Single-residue swaps in an antibody Fv against a Lentilactobacillus cold-shock domain (CSD) protein

Target sequence: MLYGTIKTYNAKNGFGFIDQDEGDTLFFFKNAFHEEDYRRIQPGAKVSFVVVEGQKGPQAAKGQIVDD

Starting Fv sequence: VH: QVQLVQSGAEVKKPGASVKVSCKASGYTFTEFDINWMRQAPGQGLEWMGWITPILRTAKYADKFQGRVTFTLDTSISTAYMELSRLRSDDTAVYYCARELGYQFEFEYWGQGTLVTVSS VL: DVVMTQSPLSLPVTLGQPASISCRSSQSFLNSDGNSNLHWYLQKPGQSPQLLIYKLSNRASGVPDRFSGSGSGTDFTLKISRVEAEDVGVYYCMQVLQVPVTFGQGTKLEIK

Modelled complex:
């Protein structure tokens, strides 16, 4: 699992970007997360994920909100 | 209220370059990708590539690789397309378009910029 | 490259009648996830293209419900249940299954 912090999230259109703890800014769709977590997807949220190859390049998958 | 306003028509000679601007308003410029298309007179649409403003990364259709460059000025919410070594078959209306959701859903389009290449 | 072939290329329609535009791809979209890689645009006379249908069947903002999209595999269809005068223009399908993104050649809808 990799870790990062949500940088931007467009809730209307269901996508955003993660600032990785180690690595480049990473694209994600909201469906990288479980539906129960959708309301918790917001700038500043800490997350874990894996990187997969998407249509436009690397993106997050298997996203989880990391609780304090 | 989302609006993309492009620069005016250009007339160029073969071998020259052209730079078309696309000024965005009504949304957060860095949140959405900008794509470029062109349409030769009386013809269909052709995709040229895209730029992701938050990453400052651009990708180009293979046909244009080496001749086209996409750039940004985020301080004025403006995207640019520069096409070099122009040929007569580059005569077209050039469009910028903003995506809806990162899957090439071109929701908003600029008004188009006619570029005429003639000797 | 994926080639998108539209038919008919010219579509004269009587006001109030239904219209149907076909778009066929050179490669199968294979499954339900792949089938959503298709968008439709309308270019009205003298205007820029406008998004009409995205991800196979979703209407863009402001698009009336008389427009619908469907299809699977290689065959996709845009339907207009009752054509109105404002529907005149050229309709394009566009595949986003793979880069380069490619458009169909266009279908010109006119009122006869």
């Amino acid at each position: 699992m990799l870790y990062g912090t949500i940088k931007t999230y467009n809730a209307k259109n269901g996508f955003g970007f993660i600032d990785q703890d180690e690595g480049d800014t990473l694209f994600f769709f909201k469906n990288a997360f479980h539906e129960e977590d959708y309301r918790r997807i917001q700038p500043g949220a800490k997350v874990s994920f894996v990187v997969v190859e998407g249509q436009k390049g690397p993106q997050a998958a298997k996203g989880q909100i990391v609780d304090d | 209220q989302v609006q993309l306003v492009q620069s005016g028509a250009e007339v160029k000679k073969p071998g020259a370059s052209v730079k078309v601007s696309c000024k965005a308003s009504g949304y957060t410029f860095t949140e959405f990708d900008i794509n470029w298309m062109r349409q030769a007179p009386g013809q269909g649409l052709e995709w040229m590539g895209w730029i992701t403003p938050i990453l400052r990364t651009a990708k180009y259709a293979d046909k244009f690789q080496g001749r086209v460059t996409f750039t940004l000025d985020t301080s004025i919410s403006t995207a640019y397309m520069e096409l070099s070594r122009l040929r007569s078959d580059d005569t077209a209306v050039y469009y910028c378009a903003r995506e809806l959701g990162y899957q090439f859903e071109f929701e908003y389009w600029g008004q188009g910029t006619l570029v005429t290449v003639s000797s | 490259d994926v080639v998108m072939t539209q038919s008919p290329l010219s579509l004269p329609v009587t006001l109030g009648q239904p219209a149907s535009i076909s778009c066929r791809s050179s490669q199968s979209f294979l499954n339900s996830d792949g089938n959503s890689n298709l968008h439709w645009y309308l270019q009205k006379p003298g205007q820029s293209p406008q998004l009409l249908i995205y991800k196979l069947s979703n209407r863009a903002s402001g698009v009336p419900d008389r427009f619908s999209g469907s299809g699977s595999g290689t065959d996709f269809t845009l339907k207009i249940s009752r054509v109105e005068a404002e529907d005149v223009g050229v309709y394009y399908c566009m595949q986003v299954l793979q880069v380069p993104v490619t458009f169909g050649q266009g279908t010109k809808l006119e009122i006869k």

The target site comprises strand residues Lys7, Thr8, Asn10, Phe15, Phe17, Phe27 and Phe29, and loop residues Asn13, Thr25, Gln55 and Lys56. Binder residues are marked HC (heavy chain) or LC (light chain) and numbered sequentially along each chain. All structures and outcomes are computed rather than measured, so every effect on binding is a prediction. Each step makes one swap in the baseline, the best design so far.

Step 1. The predicted outcome of HC Tyr102Ile, in CDR-H3, is a large loss of binding. The tyrosine lies against target Phe17, Phe27 and Lys56, whereas the variant cannot be placed reliably on the target. A short, β-branched side chain may lack the reach or shape this surface needs. Tyrosine is retained.

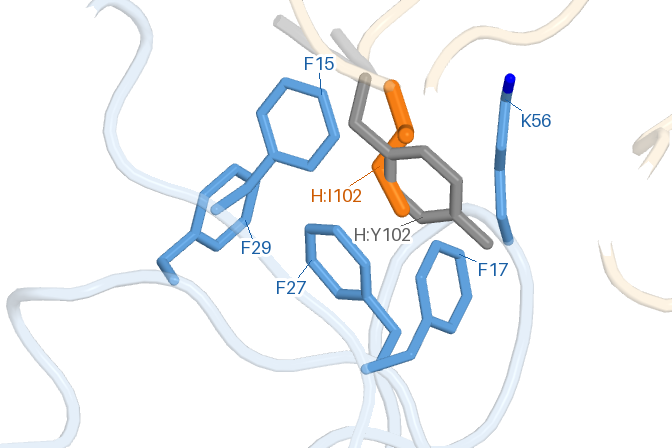
HC Tyr102Ile with target Phe15, Phe17, Phe27, Phe29 and Lys56, showing the old side chain in gray, the new in orange and the target residues in blue. These views use one predicted model apiece and draw its polar contacts as dashes; the description keeps to bonds found in a majority of the models.

Step 2. There is reason to expect that HC Gln103Trp, in CDR-H3, makes binding much weaker. Glutamine rests on target Phe29, but with tryptophan no dependable arrangement of the complex emerges. The indole may be too bulky here, despite the aromatic neighbor. The baseline is unchanged.

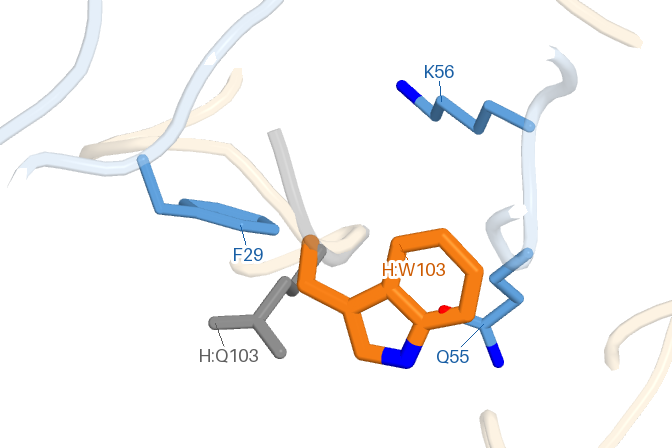
HC Gln103Trp, overlaid on the earlier design's pose, with target Phe29, Gln55 and Lys56.

Step 3. Carrying LC Val99Lys, in CDR-L3, the Fv is predicted to bind far more strongly than the baseline. Valine has no consistent contact with the target, while lysine hydrogen-bonds to the backbone of target Gln55. Its length and terminal amine probably let it bridge a gap that valine cannot. The swap enters the baseline.

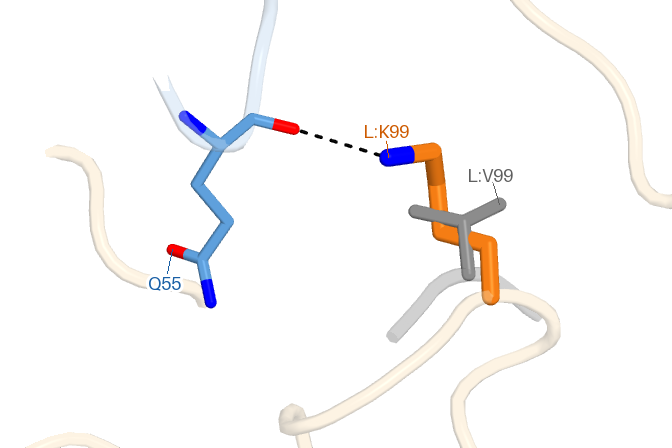
LC Val99Lys with target Gln55.

Step 4. If HC Gln103Gly is engineered into CDR-H3, the target is expected to find the Fv a looser partner. Packing against target Phe29 disappears, and glycine only grazes target Gln55. Together with the tryptophan result, this suggests that the position suits a side chain of moderate size. Glutamine stays.

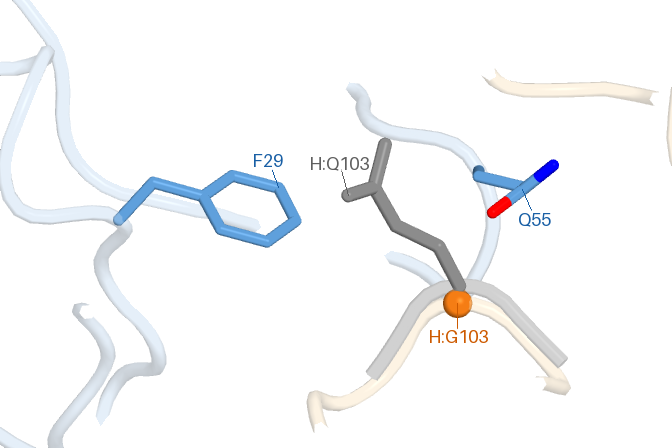
HC Gln103Gly with target Phe29 and Gln55.

Step 5. The computed outcome of HC Gly101Ser, in CDR-H3, is no real change in binding. Glycine makes marginal contact with target Phe15 and Phe29, and serine sits more fully against Phe15. A small polar group on a phenyl ring presumably adds little. The swap is not kept.

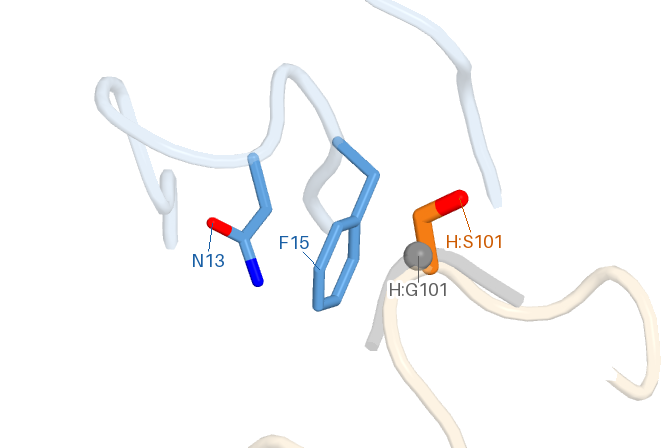
HC Gly101Ser with target Asn13 and Phe15.

Step 6. There is reason to expect that HC Ile54Tyr, in CDR-H2, makes binding neither stronger nor weaker. Isoleucine contacts target Lys7 and Phe17, whereas tyrosine covers target Thr8, Phe17 and Thr25. Elsewhere, HC Glu31 gains packing and a hydrogen bond with target Asn10, and HC Leu100 stops packing against target Asn13. These changes may cancel, and isoleucine remains.

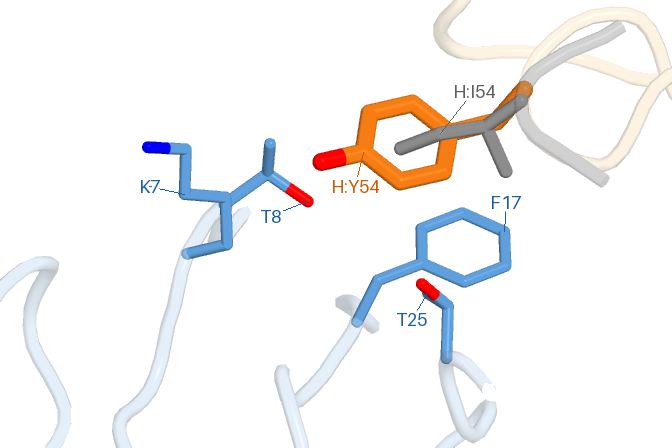
HC Ile54Tyr with target Lys7, Thr8, Phe17 and Thr25.

Step 7. Carrying HC Phe32Tyr, in CDR-H1, the Fv is predicted to bind much as the baseline does. The ring stays on target Phe15, the tyrosine adds hydrogen bonds to target Asn10 and Asn13, and HC Glu31 also bonds to Asn10. The new bonds may only repay the cost of displacing water from these groups. Phenylalanine is retained.

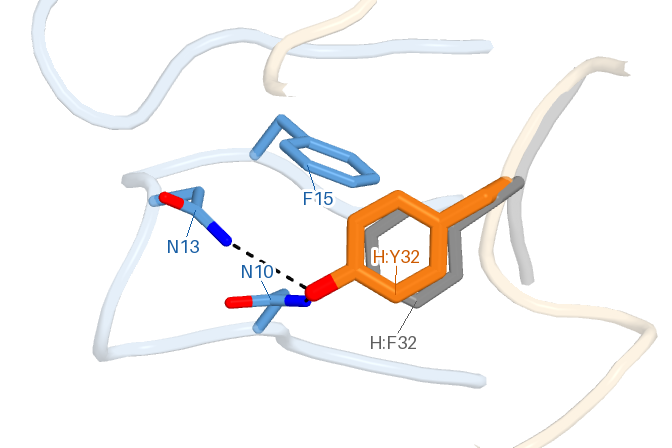
HC Phe32Tyr with target Asn10, Asn13 and Phe15.

Step 8. If HC Asp33Arg is introduced into CDR-H1, the Fv is expected to be a far looser partner. Aspartate forms a salt bridge with target Lys56, and the arginine variant has no well-defined placement on the target. The likely cause is that a long, positive side chain replaces attraction with repulsion and crowding. The swap is discarded.

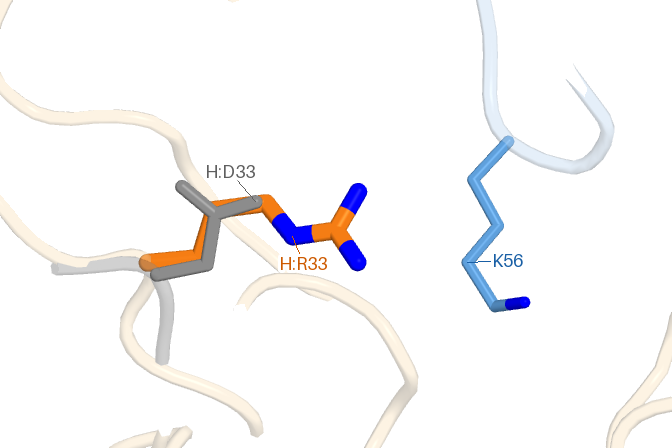
HC Asp33Arg with target Lys56.

Step 9. The modeled outcome of LC Val96Leu, in CDR-L3, is a loss of binding. Both residues hydrogen-bond through their backbone to target Gln55, and leucine also packs against it. Meanwhile, HC Leu100 loses its packing with target Asn13. That also happens without penalty in step 6, so the contacts do not readily explain the result. Valine stays.

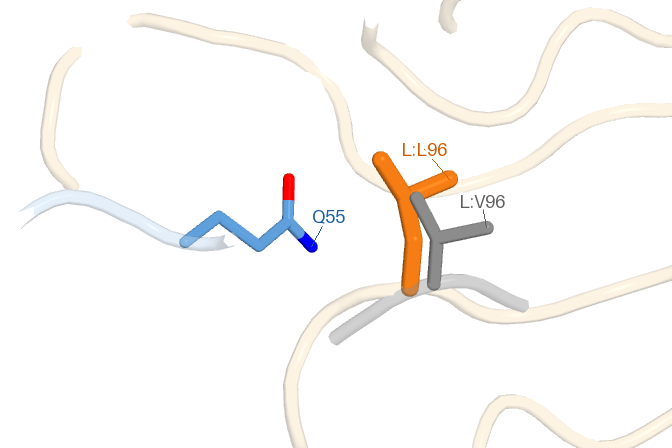
LC Val96Leu with target Gln55.

Step 10. There is reason to expect that HC Tyr102Met, in CDR-H3, makes binding stronger. In the current baseline, tyrosine meets target Phe27, Phe29 and Lys56. Methionine instead settles against target Phe15 and Phe27, while HC Leu100 gives up its packing with target Asn13. A flexible, unbranched thioether may follow the aromatic surface better than either rigid tyrosine or branched isoleucine. The swap is carried forward.

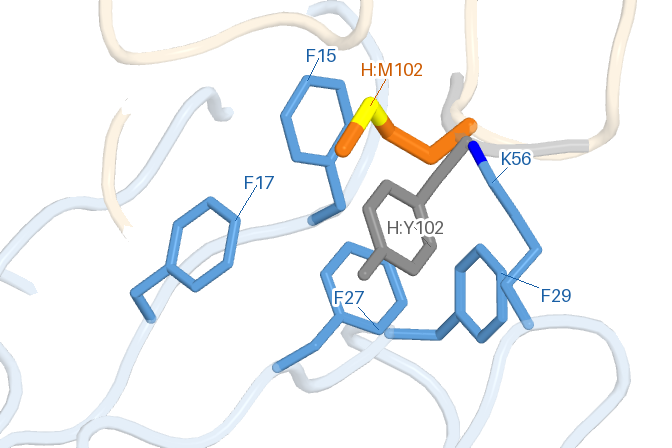
HC Tyr102Met with target Phe15, Phe17, Phe27, Phe29 and Lys56.

Step 11. Carrying HC Leu100Ser, in CDR-H3, the Fv is predicted to bind about as well as the baseline. Leucine now only brushes target Asn13 and Phe15, and serine does the same. There appears to be little side-chain contact to lose. The baseline keeps leucine.

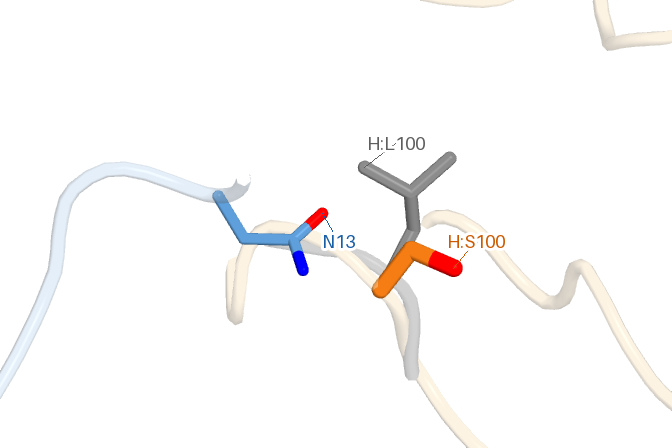
HC Leu100Ser with target Asn13.

Step 12. If HC Glu31Asp is built into CDR-H1, the target is expected to find the Fv an essentially unchanged partner. Glutamate skims target Thr8, Asn10, Phe15 and Phe17, and the shorter aspartate keeps these faint contacts except that with Asn10. Neither acid seems to contribute much. The swap is not adopted.

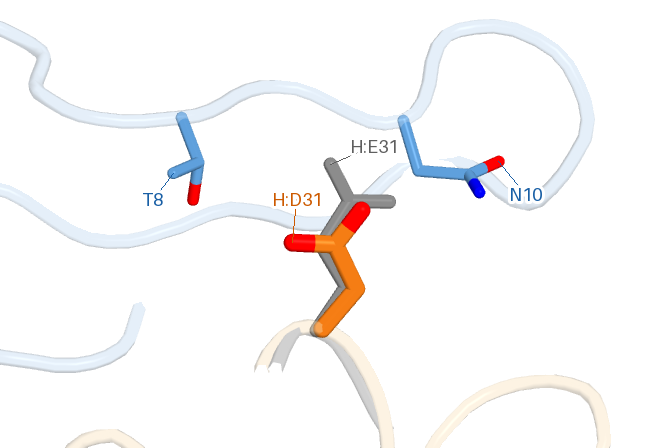
HC Glu31Asp with target Thr8 and Asn10.

Step 13. The predicted outcome of HC Phe104Thr, in CDR-H3, is a large loss of binding. The phenyl ring lies against target Gln55 and Lys56, which threonine scarcely reaches. A new hydrogen bond from HC Glu31 to target Asn10 does not compensate. The ring probably gives this target loop a broad nonpolar support, and it is retained.

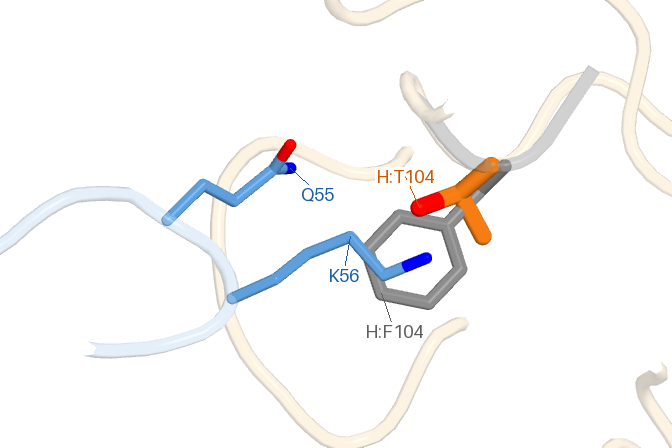
HC Phe104Thr with target Gln55 and Lys56.

Step 14. There is reason to expect that HC Ile54Trp, in CDR-H2, makes binding much weaker. Tryptophan keeps contact with target Phe17 and exchanges target Lys7 for Thr8 and Thr25. The tolerated tyrosine has the same partners, so contacts alone do not explain the loss. The larger indole may simply fit less comfortably. Isoleucine remains.

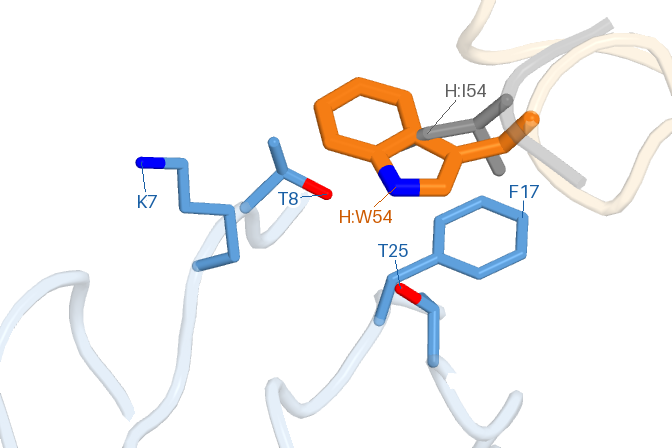
HC Ile54Trp with target Lys7, Thr8, Phe17 and Thr25.

Step 15. Carrying HC Thr52Arg, in CDR-H2, the Fv is predicted to be a stronger binder than the baseline. Threonine contacts target Phe17, while arginine spans target Phe17 and Phe27, although its charge lies near that of target Lys56. HC Leu100 gains a backbone hydrogen bond to target Asn13, HC Leu55 loses its packing with target Phe17, and LC Lys99 loses its bond to target Gln55. Wider contact with the rings, perhaps including cation–π attraction, plausibly outweighs the costs. The swap joins the baseline.

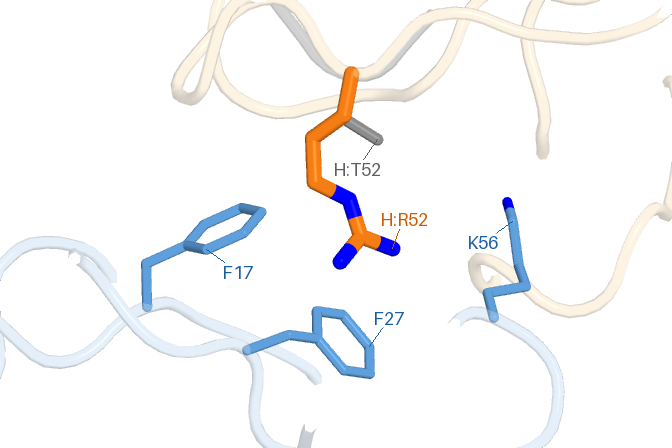
HC Thr52Arg with target Phe17, Phe27 and Lys56.

Step 16. If HC Glu99Val is engineered into CDR-H3, the Fv is expected to be a far looser partner. Glutamate forms a salt bridge with target Lys56, and the valine variant yields no trustworthy binding geometry. A nonpolar side chain probably leaves the lysine's charge poorly compensated. Glutamate is retained.

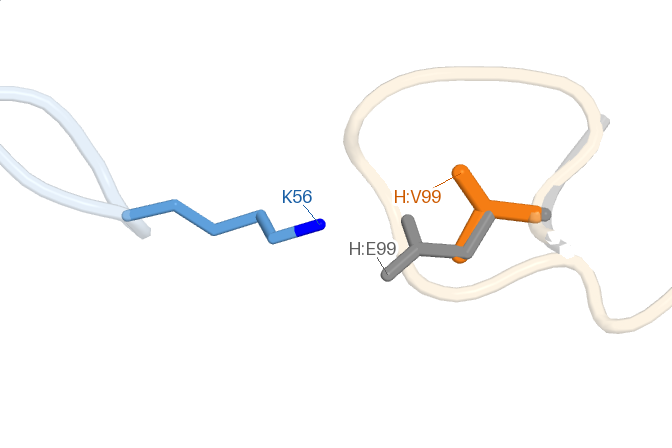
HC Glu99Val, overlaid on the earlier design's pose, with target Lys56.

The best design overall carries LC Val99Lys, HC Tyr102Met and HC Thr52Arg. It is predicted to bind far more strongly than the starting Fv, and its interface is modeled with confidence.

Final Fv sequence: VH: QVQLVQSGAEVKKPGASVKVSCKASGYTFTEFDINWMRQAPGQGLEWMGWIRPILRTAKYADKFQGRVTFTLDTSISTAYMELSRLRSDDTAVYYCARELGMQFEFEYWGQGTLVTVSS VL: DVVMTQSPLSLPVTLGQPASISCRSSQSFLNSDGNSNLHWYLQKPGQSPQLLIYKLSNRASGVPDRFSGSGSGTDFTLKISRVEAEDVGVYYCMQVLQKPVTFGQGTKLEIK

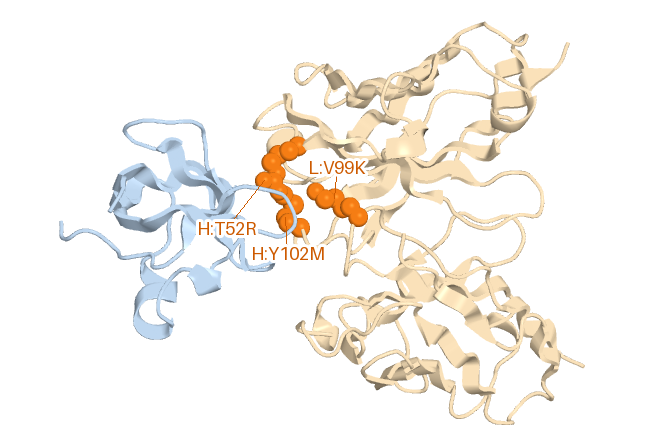
The whole final complex, with the target in pale blue, the binder in pale orange and the side chains that differ from the start as orange spheres.

The predictions favor a binder that surrounds target Lys56 with acids and aromatic rings. HC Asp33 and HC Glu99 supply the salt bridges, and HC Trp50 and HC Phe104 supply the packing. At neighboring target Gln55, they favor valine over leucine at LC 96, which bonds through its backbone, and lysine over valine at LC 99. That lysine brings the largest predicted gain, although its hydrogen bond is absent from the final model.

On the target's phenylalanine patch, the predictions favor long, flexible side chains: methionine at HC 102 against Phe15 and Phe27, and arginine at HC 52 against Phe17 and Phe27. HC Phe32, HC Ile54 and the medium-sized HC Gln103 complete the cover of target Phe15, Phe17 and Phe29, respectively.

The changes predicted to be worth avoiding are reversed charge at HC 33, lost charge at HC 99, a small residue in place of the ring at HC 104, isoleucine at HC 102, glycine at HC 103, and tryptophan at HC 54 or HC 103. Extra hydrogen bonds to target Asn10 and Asn13, and the swaps tried at HC 31, HC 100 and HC 101, bring no clear computed benefit by themselves.